The target is a Bacillales protein annotated as an antibiotic biosynthesis monooxygenase. The site lies toward its C-terminal end, where a helical stretch runs through a loop into a strand, and the binder is a 92-residue minibinder with three helices. All the structures here are models, and the effects on binding are estimated from them without any experimental test.

Target sequence: MHIIHAHIHVKEEKRDAFLEEVKPLITGSQAEEGNITYRLYEDTEAPNQFVMLEEWVDQKAIDIHNETEHFKNFGKKAKDYFKQAPEVKVFAVTEQ

Starting binder: SAEERERRLEDFLDILGFMLEQLLSIVRNGSMSPERAQETVDKKRAEFEEVLRNNPVDTESSQAKVAEIRQAFAALEVQIKREAAAAAAANQ

A model of the two together, with the target as the first chain:
């Protein structure tokens, strides 16, 4: 299983547009066969700082996700919303 | 049409840029092995070069985006070498 934390900083004036445009990304990602979790959280102490918490069955599932239309549609608009480049961390979890 | 082809090229470059920024973050924080990062970079570079061979890059906008992509690849190669060197040192 792979866990991804994608830290997203959104321009204050773009908050509402970002929250609307991210919905198809979330819904589409949750519908993917290899997706376990795909949820957006906001820092209660820092408005417009989000983390996308993602859980995928394996790396192949992530590779498939990166080729989806919902990922690509979000990706081509992302620089319009983001204050800075996302900070992405990936954790490979070994089953016991 | 030329306009549709230019739009598709620009979309491809924007999407690739987004993917490379994420990959650079993953490599910098050590979340991916240097070997896997290199494999990913090689695959993305081959795809990028194939698109450039098949599509004219003749506007200032698309030329600027291509330059940004080349810089992102260069930054990734540097960071991967740093991570590979750090991994080798830790094993000594």
């Amino acid at each position: 299983m792979h866990i991804i934390h994608a830290h997203i900083h959104v321009k204050e004036e773009k908050r509402d547009a970002f929250l609307e445009e991210v919905k198809p990304l979330i819904t589409g990602s949750q519908a993917e066969e290899g997706n376990i979790t795909y949820r957006l959280y906001e820092d209660t102490e820092a408005p417009n700082q989000f983390v996308m918490l993602e859980e995928w069955v394996d790396q192949k599932a992530i590779d498939i996700h990166n080729e989806t239309e919902h990922f690509k549609n979000f990706g081509k608009k992302a620089k319009d919303y983001f204050k800075q480049a996302p900070e992405v961390k990936v954790f490979a979890v070994t089953e016991q | 049409s030329a306009e549709e082809r230019e739009r598709r090229l620009e979309d491809f470059l924007d999407i690739l840029g987004f993917m490379l920024e994420q990959l650079l973050s993953i490599v910098r924080n050590g979340s991916m092995s240097p070997e896997r990062a290199q494999e990913t970079v090689d695959k993305k570079r081959a795809e990028f070069e194939e698109v450039l061979r098949n599509n004219p890059v003749d506007t200032e906008s698309s030329q600027a985006k291509v330059a940004e992509i080349r810089q992102a690849f260069a930054a990734l190669e540097v960071q991967i070498k740093r991570e590979a060197a750090a991994a080798a040192a830790a094993n000594q």

At the outset, binder helix 1 lies across the site, from target Lys76 past Phe71 to the strand at Val88 and Val90. Changes are always to the binder, and the residues named as their contacts belong to the target.

The first design combines Met19→Gly and Ile26→Lys. Met19 rests on target Phe71, and Ile26 on Val88 and Val90. Predicted affinity falls sharply, and the model cannot place the binder reliably. Glycine removes a side chain and tends to weaken helices, while lysine brings a charge to a nonpolar patch, so either could be responsible.

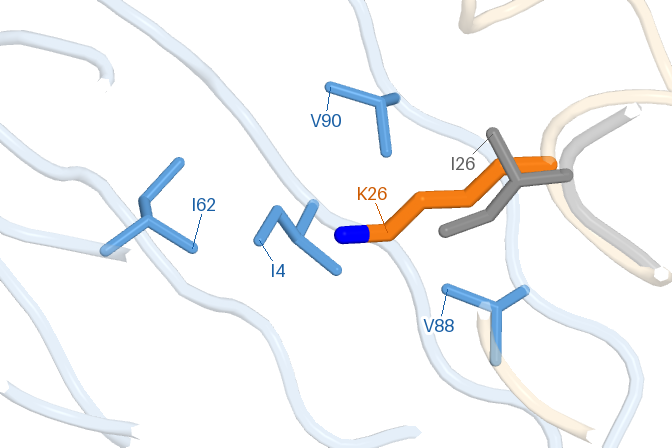
Ile26→Lys overlaid on the earlier pose near target Ile4, Ile62, Val88 and Val90, with the old side chain gray, the new one orange and target residues blue. Only one of the repeated predictions is pictured each time, with dashes for its possible hydrogen bonds; the text goes by what most predictions agree on, which may be fewer bonds.

Next come Gly17→Trp, at a position with no stable contact, and Glu21→Ser, where the glutamate lies against target Ala85. Predicted affinity rises, making this the current lead. Trp17 packs against target Lys79, Ser21 just grazes Ala85 and Pro86, and binder Ser31 loses contact with Lys89. A broad ring against lysine's hydrocarbon chain plausibly helps, as might removing a helical glycine, though the two changes are not separated.

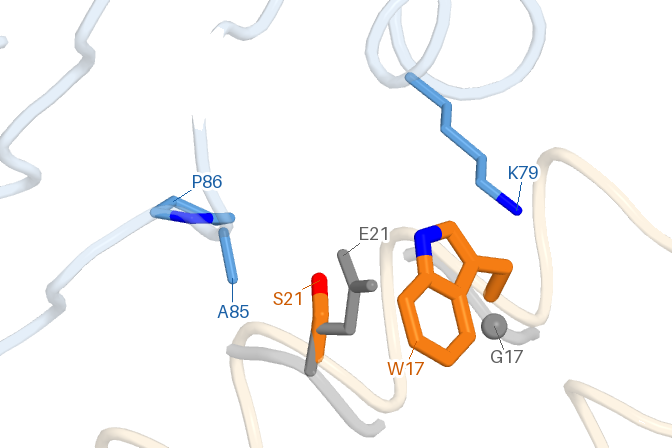
Gly17→Trp and Glu21→Ser with target Lys79, Ala85 and Pro86.

The following design makes Ile15→Leu, Phe18→Tyr, Ser21→Asp and Glu68→Asp. Ile15 touches target Lys72 and Lys76, Phe18 nestles among Phe71, Phe74, Gly75, Ala78 and Phe82, and Glu68 forms a salt bridge with Lys79. The set is predicted to be damaging. Leu15 adds Gly75, Asp21 meets Ala85 and Asp68 keeps the bridge, but Tyr18 loses Phe74 and binder Lys44 loses its bridge to Glu67. A hydroxyl may fit poorly in the nonpolar pocket around position 18.

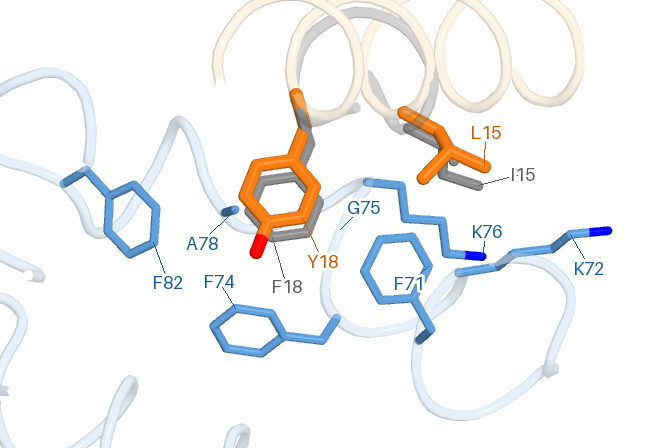
Phe18→Tyr and Ile15→Leu among target Phe71, Lys72, Phe74, Gly75, Lys76, Ala78 and Phe82.

Gln22→Leu and Glu68→Leu replace a contact with target Val88 and the bridge to Lys79. The pair is predicted to be tolerated, with no real gain, so the current lead stays. Leu22 reaches Phe71 and Pro86 as well as Val88. Leu68 contacts nothing, while target Lys79 pairs with binder Asp14 and comes close to the like charge of binder Lys65. Gains and losses may simply cancel.

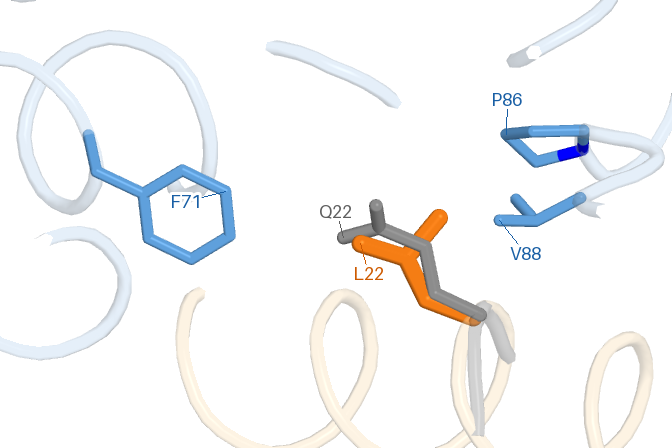
Gln22→Leu with target Phe71, Pro86 and Val88.

Another design carries Asp14→Trp, Ser25→Ala, Asn29→Asp and Ser31→His. Asp14 leans on target Lys76, Ser25 and Asn29 hydrogen-bond to the backbone of Val88, and Ser31 to that of Val90. Predicted affinity drops steeply, with no dependable binding arrangement. An exposed strand edge needs well-placed hydrogen-bond partners, and this design alters them together. Alanine has no hydroxyl, and aspartate cannot donate as asparagine does, which makes the strand a likely source of trouble.

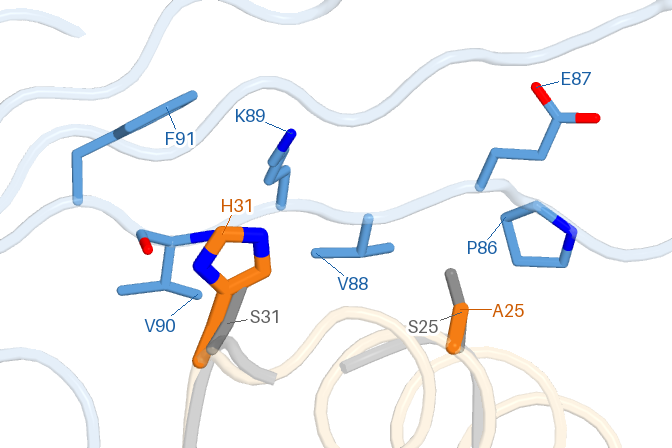
Ser25→Ala and Ser31→His overlaid on the earlier pose, beside target Pro86 through Phe91.

Asp14→Asn and Ile26→Met revisit the contacts with target Lys76 and the strand valines, joined by Gln71→Ala and Ala87→Leu at noncontacting positions in binder helix 3. The combination is predicted to be advantageous and becomes the current lead. Asn14 adds a hydrogen bond to the Lys76 backbone, Met26 still covers Val88 and Val90, and binder Ser31 regains Lys89. The new bond is an attractive explanation, but the helix 3 changes could also act indirectly through the fold.

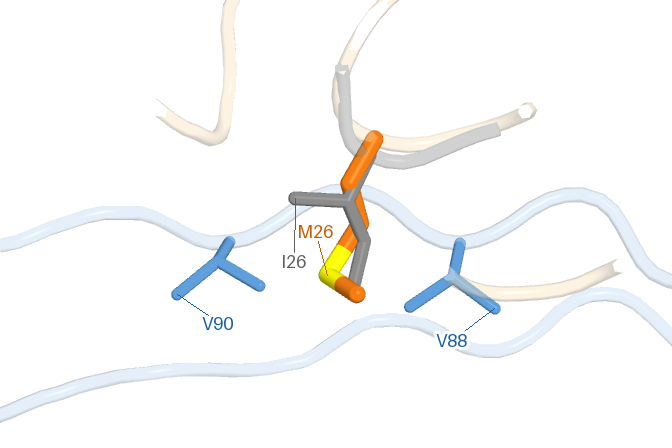
Ile26→Met against target Val88 and Val90.

Then come Asp11→Val, Phe18→Tyr, Ser31→Phe and Glu68→Ala. Asp11 and Glu68 bridge to target Lys76 and Lys79, Phe18 fills the aromatic pocket, and Ser31 bonds to the Val90 backbone. Predicted affinity falls a long way, and the binder's placement becomes uncertain. Removing charge partners, adding a pocket hydroxyl and putting bulk beside the strand could each contribute.

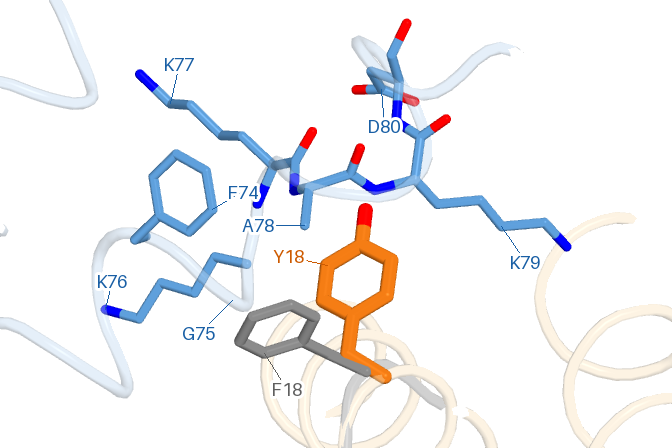
Phe18→Tyr overlaid on the earlier pose, beside target Phe74 through Asp80.

The next design makes Met19→Arg, Met26→Ile and Lys44→His. The methionines lie on target Phe71 and the strand valines respectively, while Lys44 only brushes Glu67. Predicted affinity rises, and all three changes pass into the current lead. Arg19 keeps the Phe71 contact, hydrogen-bonds to the Asn66 backbone and forms a salt bridge with Glu67. The restored Ile26 covers the same valines, and His44 makes no stable contact. Arginine seems well suited here because its long stem can lie on a ring while its charged tip reaches polar partners.

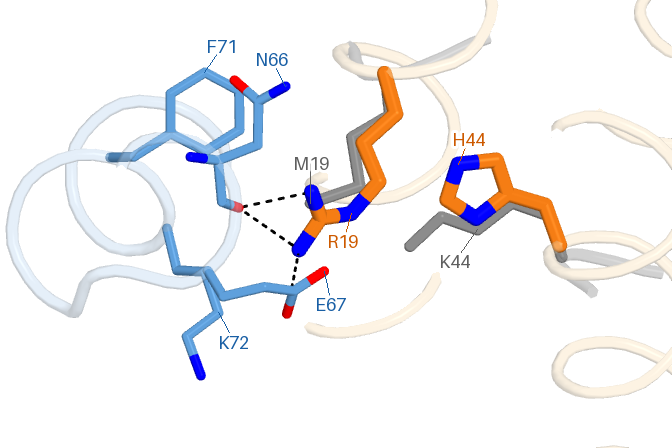
Met19→Arg and Lys44→His with target Asn66, Glu67, Phe71 and Lys72.

Gln22→Trp, Ile26→Trp and Ser31→Met all alter residues on the target's Val88 and Val90, and Lys43→Gln alters one that skims Glu67. The result is predicted to be strongly damaging. Both tryptophans reach target Ile4, with Trp22 also touching Asn66 and Trp26 touching Ile62 and hydrogen-bonding to Gln59. However, Met31 lacks the backbone bond, and binder Asp11 loses its bridge, Phe18 loses Phe82, and Arg19 leaves Phe71 and nears the positive Lys72. The large rings may lever helix 1 out of its seat, so extra contacts need not mean a better fit.

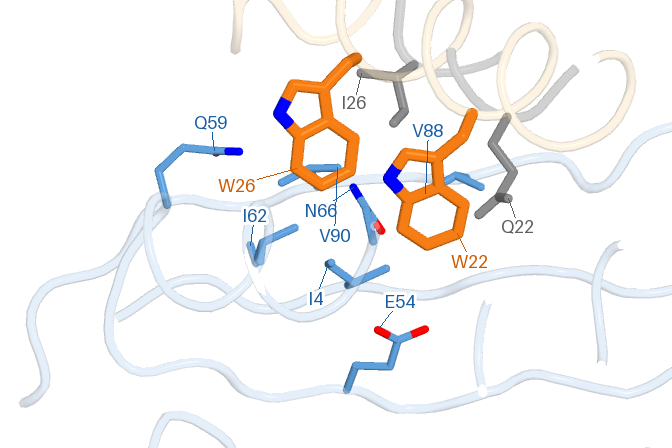
Gln22→Trp and Ile26→Trp with target Ile4, Gln59, Ile62, Asn66, Val88 and Val90.

Phe18→His and Arg19→His change the pocket residue and its neighbor, which engages target Asn66, Glu67 and Phe71. They come with Ser21→Ala beside Pro86 and Lys43→Val near Glu67. Predicted affinity falls. His18 and Ala21 keep their predecessors' partners, and Val43 has none. His19 touches Asn66 and Phe71 but forms neither the hydrogen bond nor the salt bridge. That loss, or a more polar ring in the pocket, could explain the decline.

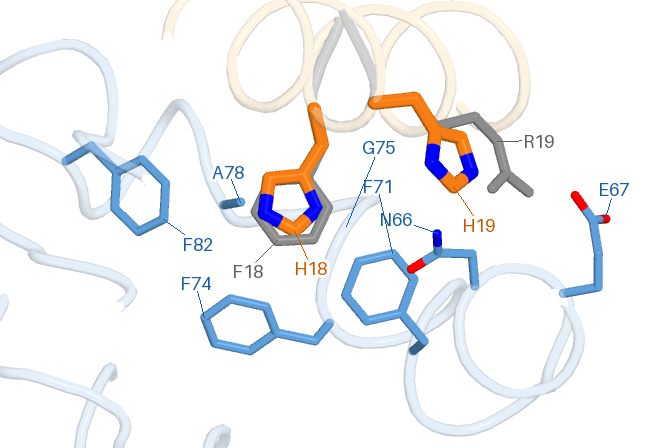
Phe18→His and Arg19→His with target Asn66, Glu67, Phe71, Phe74, Gly75, Ala78 and Phe82.

Another set is Asp11→Glu, Arg36→Ala, Lys43→Met and Glu68→Ala. The acids bridge to target Lys76 and Lys79, while Arg36 and Lys43 lightly touch Gln59 and Glu67. Predicted affinity is much lower. Glu11 preserves its bridge, and the other new residues make no stable contact. The contacts do not explain so large a drop, especially as the Glu68 bridge was given up earlier, alongside Gln22→Leu, with little net effect.

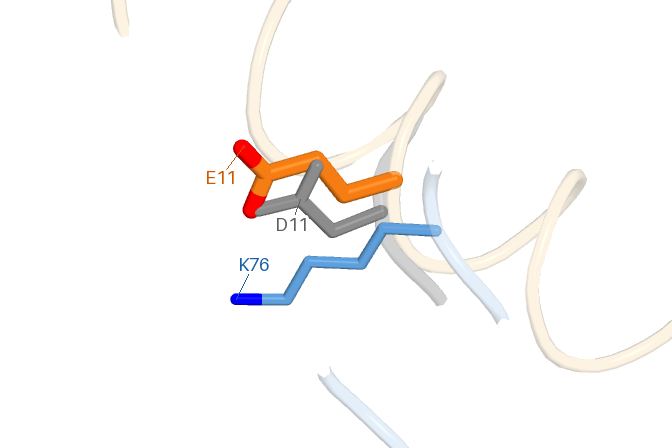
Asp11→Glu with target Lys76.

Asp11→Arg and Glu68→Gln address the same bridges, while Asn29→Gln and Ser31→Met replace residues bonded to the backbone of target Val88 and Val90. This is predicted to be severely damaging, and no trustworthy pose emerges. Arg11 would face a like charge at Lys76, and longer side chains at 29 and 31 may miss the spacing that the strand requires.

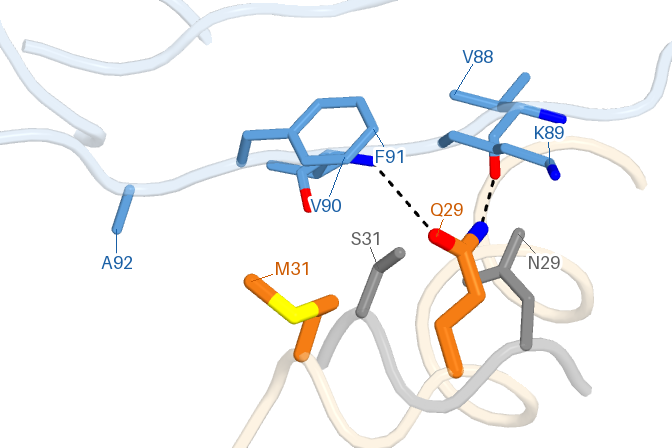
Asn29→Gln and Ser31→Met beside target Val88 through Ala92.

Arg19→Met and Gln22→Leu change the residue spanning target Asn66, Glu67 and Phe71, and the one resting on Val88. Predicted affinity goes down. Met19 retains only Phe71, while Leu22 again touches Phe71, Pro86 and Val88. Since Leu22 appeared in a tolerated design, the loss of arginine's polar bonds is the likelier cause, although the backgrounds differ.

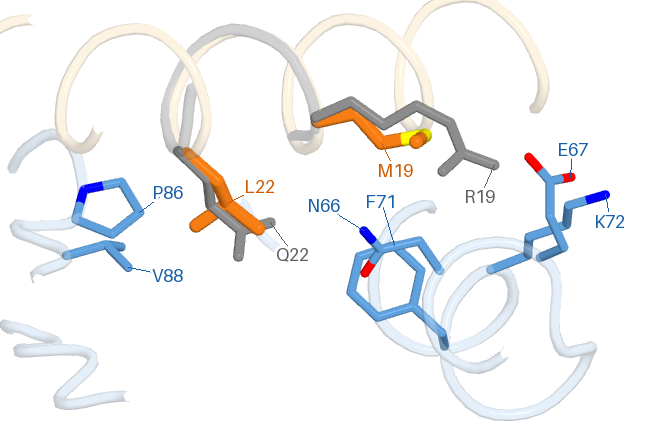
Arg19→Met and Gln22→Leu with target Asn66, Glu67, Phe71, Pro86 and Val88.

The next combination is Asn14→Arg, Trp17→Met and Ile26→Leu. Asn14 bonds to the backbone of target Lys76, Trp17 now lies on both Lys79 and Phe82, and Ile26 covers the valines. Predicted affinity falls heavily. The binder shifts position and none of the new residues holds a contact, while binder Phe18, Arg19 and Ser25 lose their packing on Phe82, Phe71 and Val88 respectively. Arginine near the target's lysines and the missing indole could both unsettle the helix.

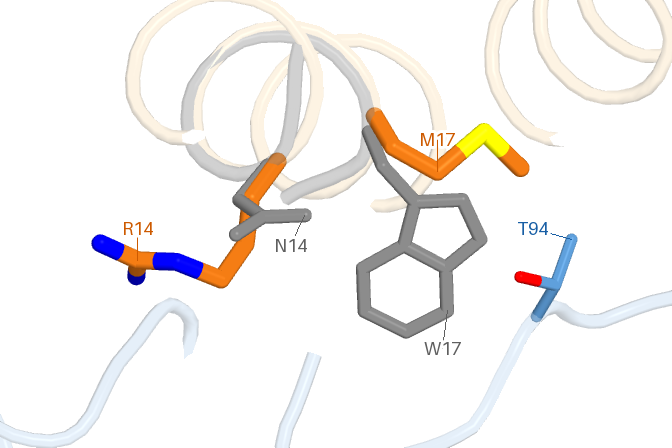
Asn14→Arg and Trp17→Met, with the old binder overlaid on the new pose and target Thr94 shown.

Trp17→Met, Arg19→Gly and Ile26→Met alter the contacts around target Lys79, Phe71 and the valines, with Glu49→Asp away from the interface. The predicted damage is large. Met26 keeps both valines, but Met17 and Gly19 make no stable contact, and binder Ser25 no longer packs on Val88. Because Met26 once belonged to a lead, suspicion falls mainly on positions 17 and 19.

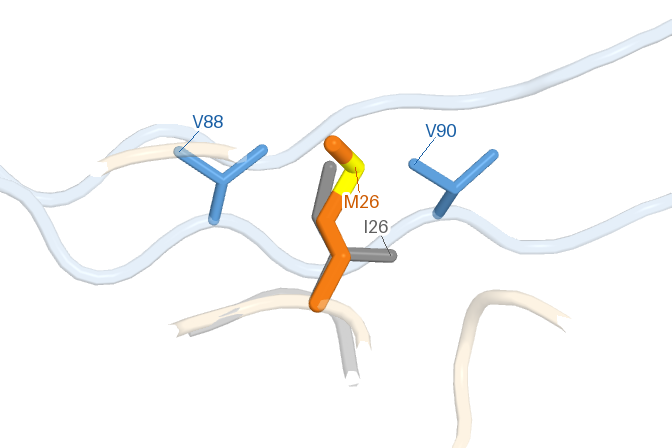
Ile26→Met with target Val88 and Val90.

Trp17→Met, Arg19→Ala and Gln22→Leu replace the residues on target Lys79, Phe71 and Val88, while Glu39→Ala changes a noncontacting one. Predicted affinity falls here too, though less steeply. Met17 only grazes Lys79, Ala19 reaches nothing, and Leu22 touches Phe71 and Pro86 but not Val88. Alanine's greater helix preference may soften the loss relative to glycine, but the other changes differ too.

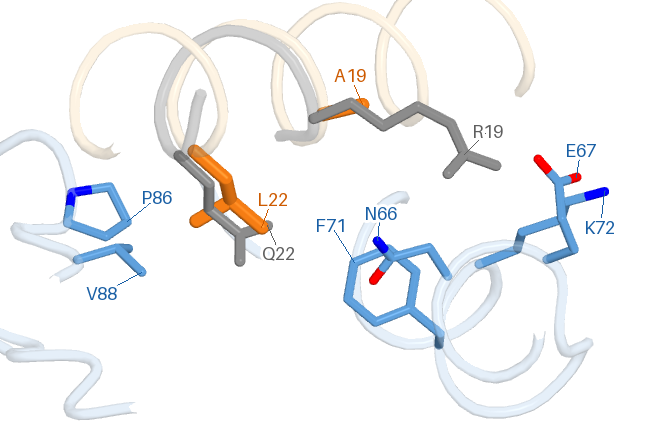
Arg19→Ala and Gln22→Leu with target Asn66, Glu67, Phe71, Pro86 and Val88.

Ile15→Ala, Gln22→Arg, Ser25→Asn and Glu68→Lys change, respectively, the packing on target Lys72 and Lys76, the Val88 contact, a bond to the Val88 backbone and the Lys79 bridge. Predicted affinity plunges, and the model finds no reliable placement. Lost packing, crowding at the strand and a positive charge facing Lys79 are all plausible contributors.

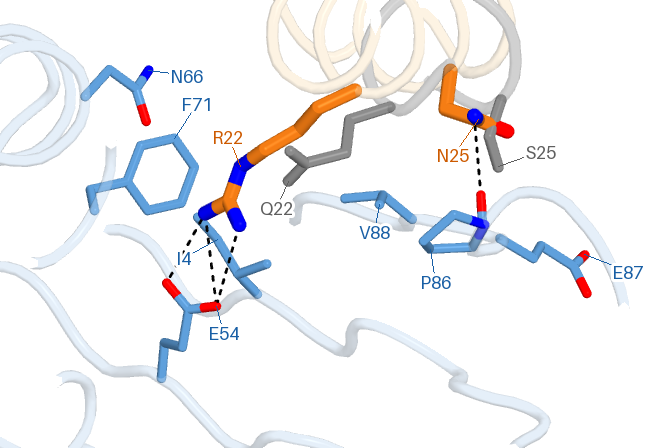
Gln22→Arg and Ser25→Asn near target Ile4, Glu54, Asn66, Phe71, Pro86, Glu87 and Val88.

The best design overall is therefore the lead that introduced Arg19. Relative to the start it carries Asp14→Asn, Gly17→Trp, Met19→Arg, Glu21→Ser, Lys44→His, Gln71→Ala and Ala87→Leu. Its interface is modeled with confidence, and its predicted affinity is far higher than the starting binder's.

Final binder: SAEERERRLEDFLNILWFRLSQLLSIVRNGSMSPERAQETVDKHRAEFEEVLRNNPVDTESSQAKVAEIRAAFAALEVQIKREAAALAAANQ

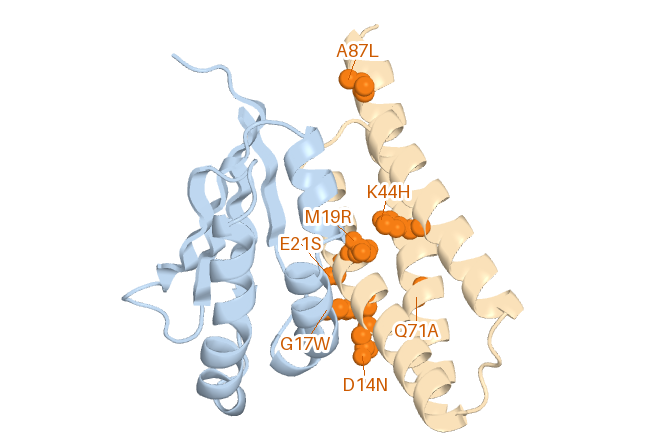
The final complex, with the target pale blue, the binder pale orange and side chains that differ from the start as orange spheres.

For this target, the predictions favor one helix carrying most of the interface, with the caveat that every design changed several residues at once. At its center they favor phenylalanine at binder position 18 for the aromatic pocket, tryptophan at 17 over target Lys79 and Phe82, and arginine at 19 to span Phe71, Glu67 and the Asn66 backbone. Toward the target's lysines, they favor binder Asp11, Asn14 and Ile15, supported by Glu68 from helix 3. Along the strand, they favor small hydrogen-bonding side chains at binder Ser25, Asn29 and Ser31, with isoleucine or methionine at 26 on the valines, serine at 21, and glutamine or perhaps leucine at 22. They argue against positive charges facing target Lys76 or Lys79, more polar rings at binder position 18, smaller side chains at 17 or 19, and bulky or charged replacements along the strand.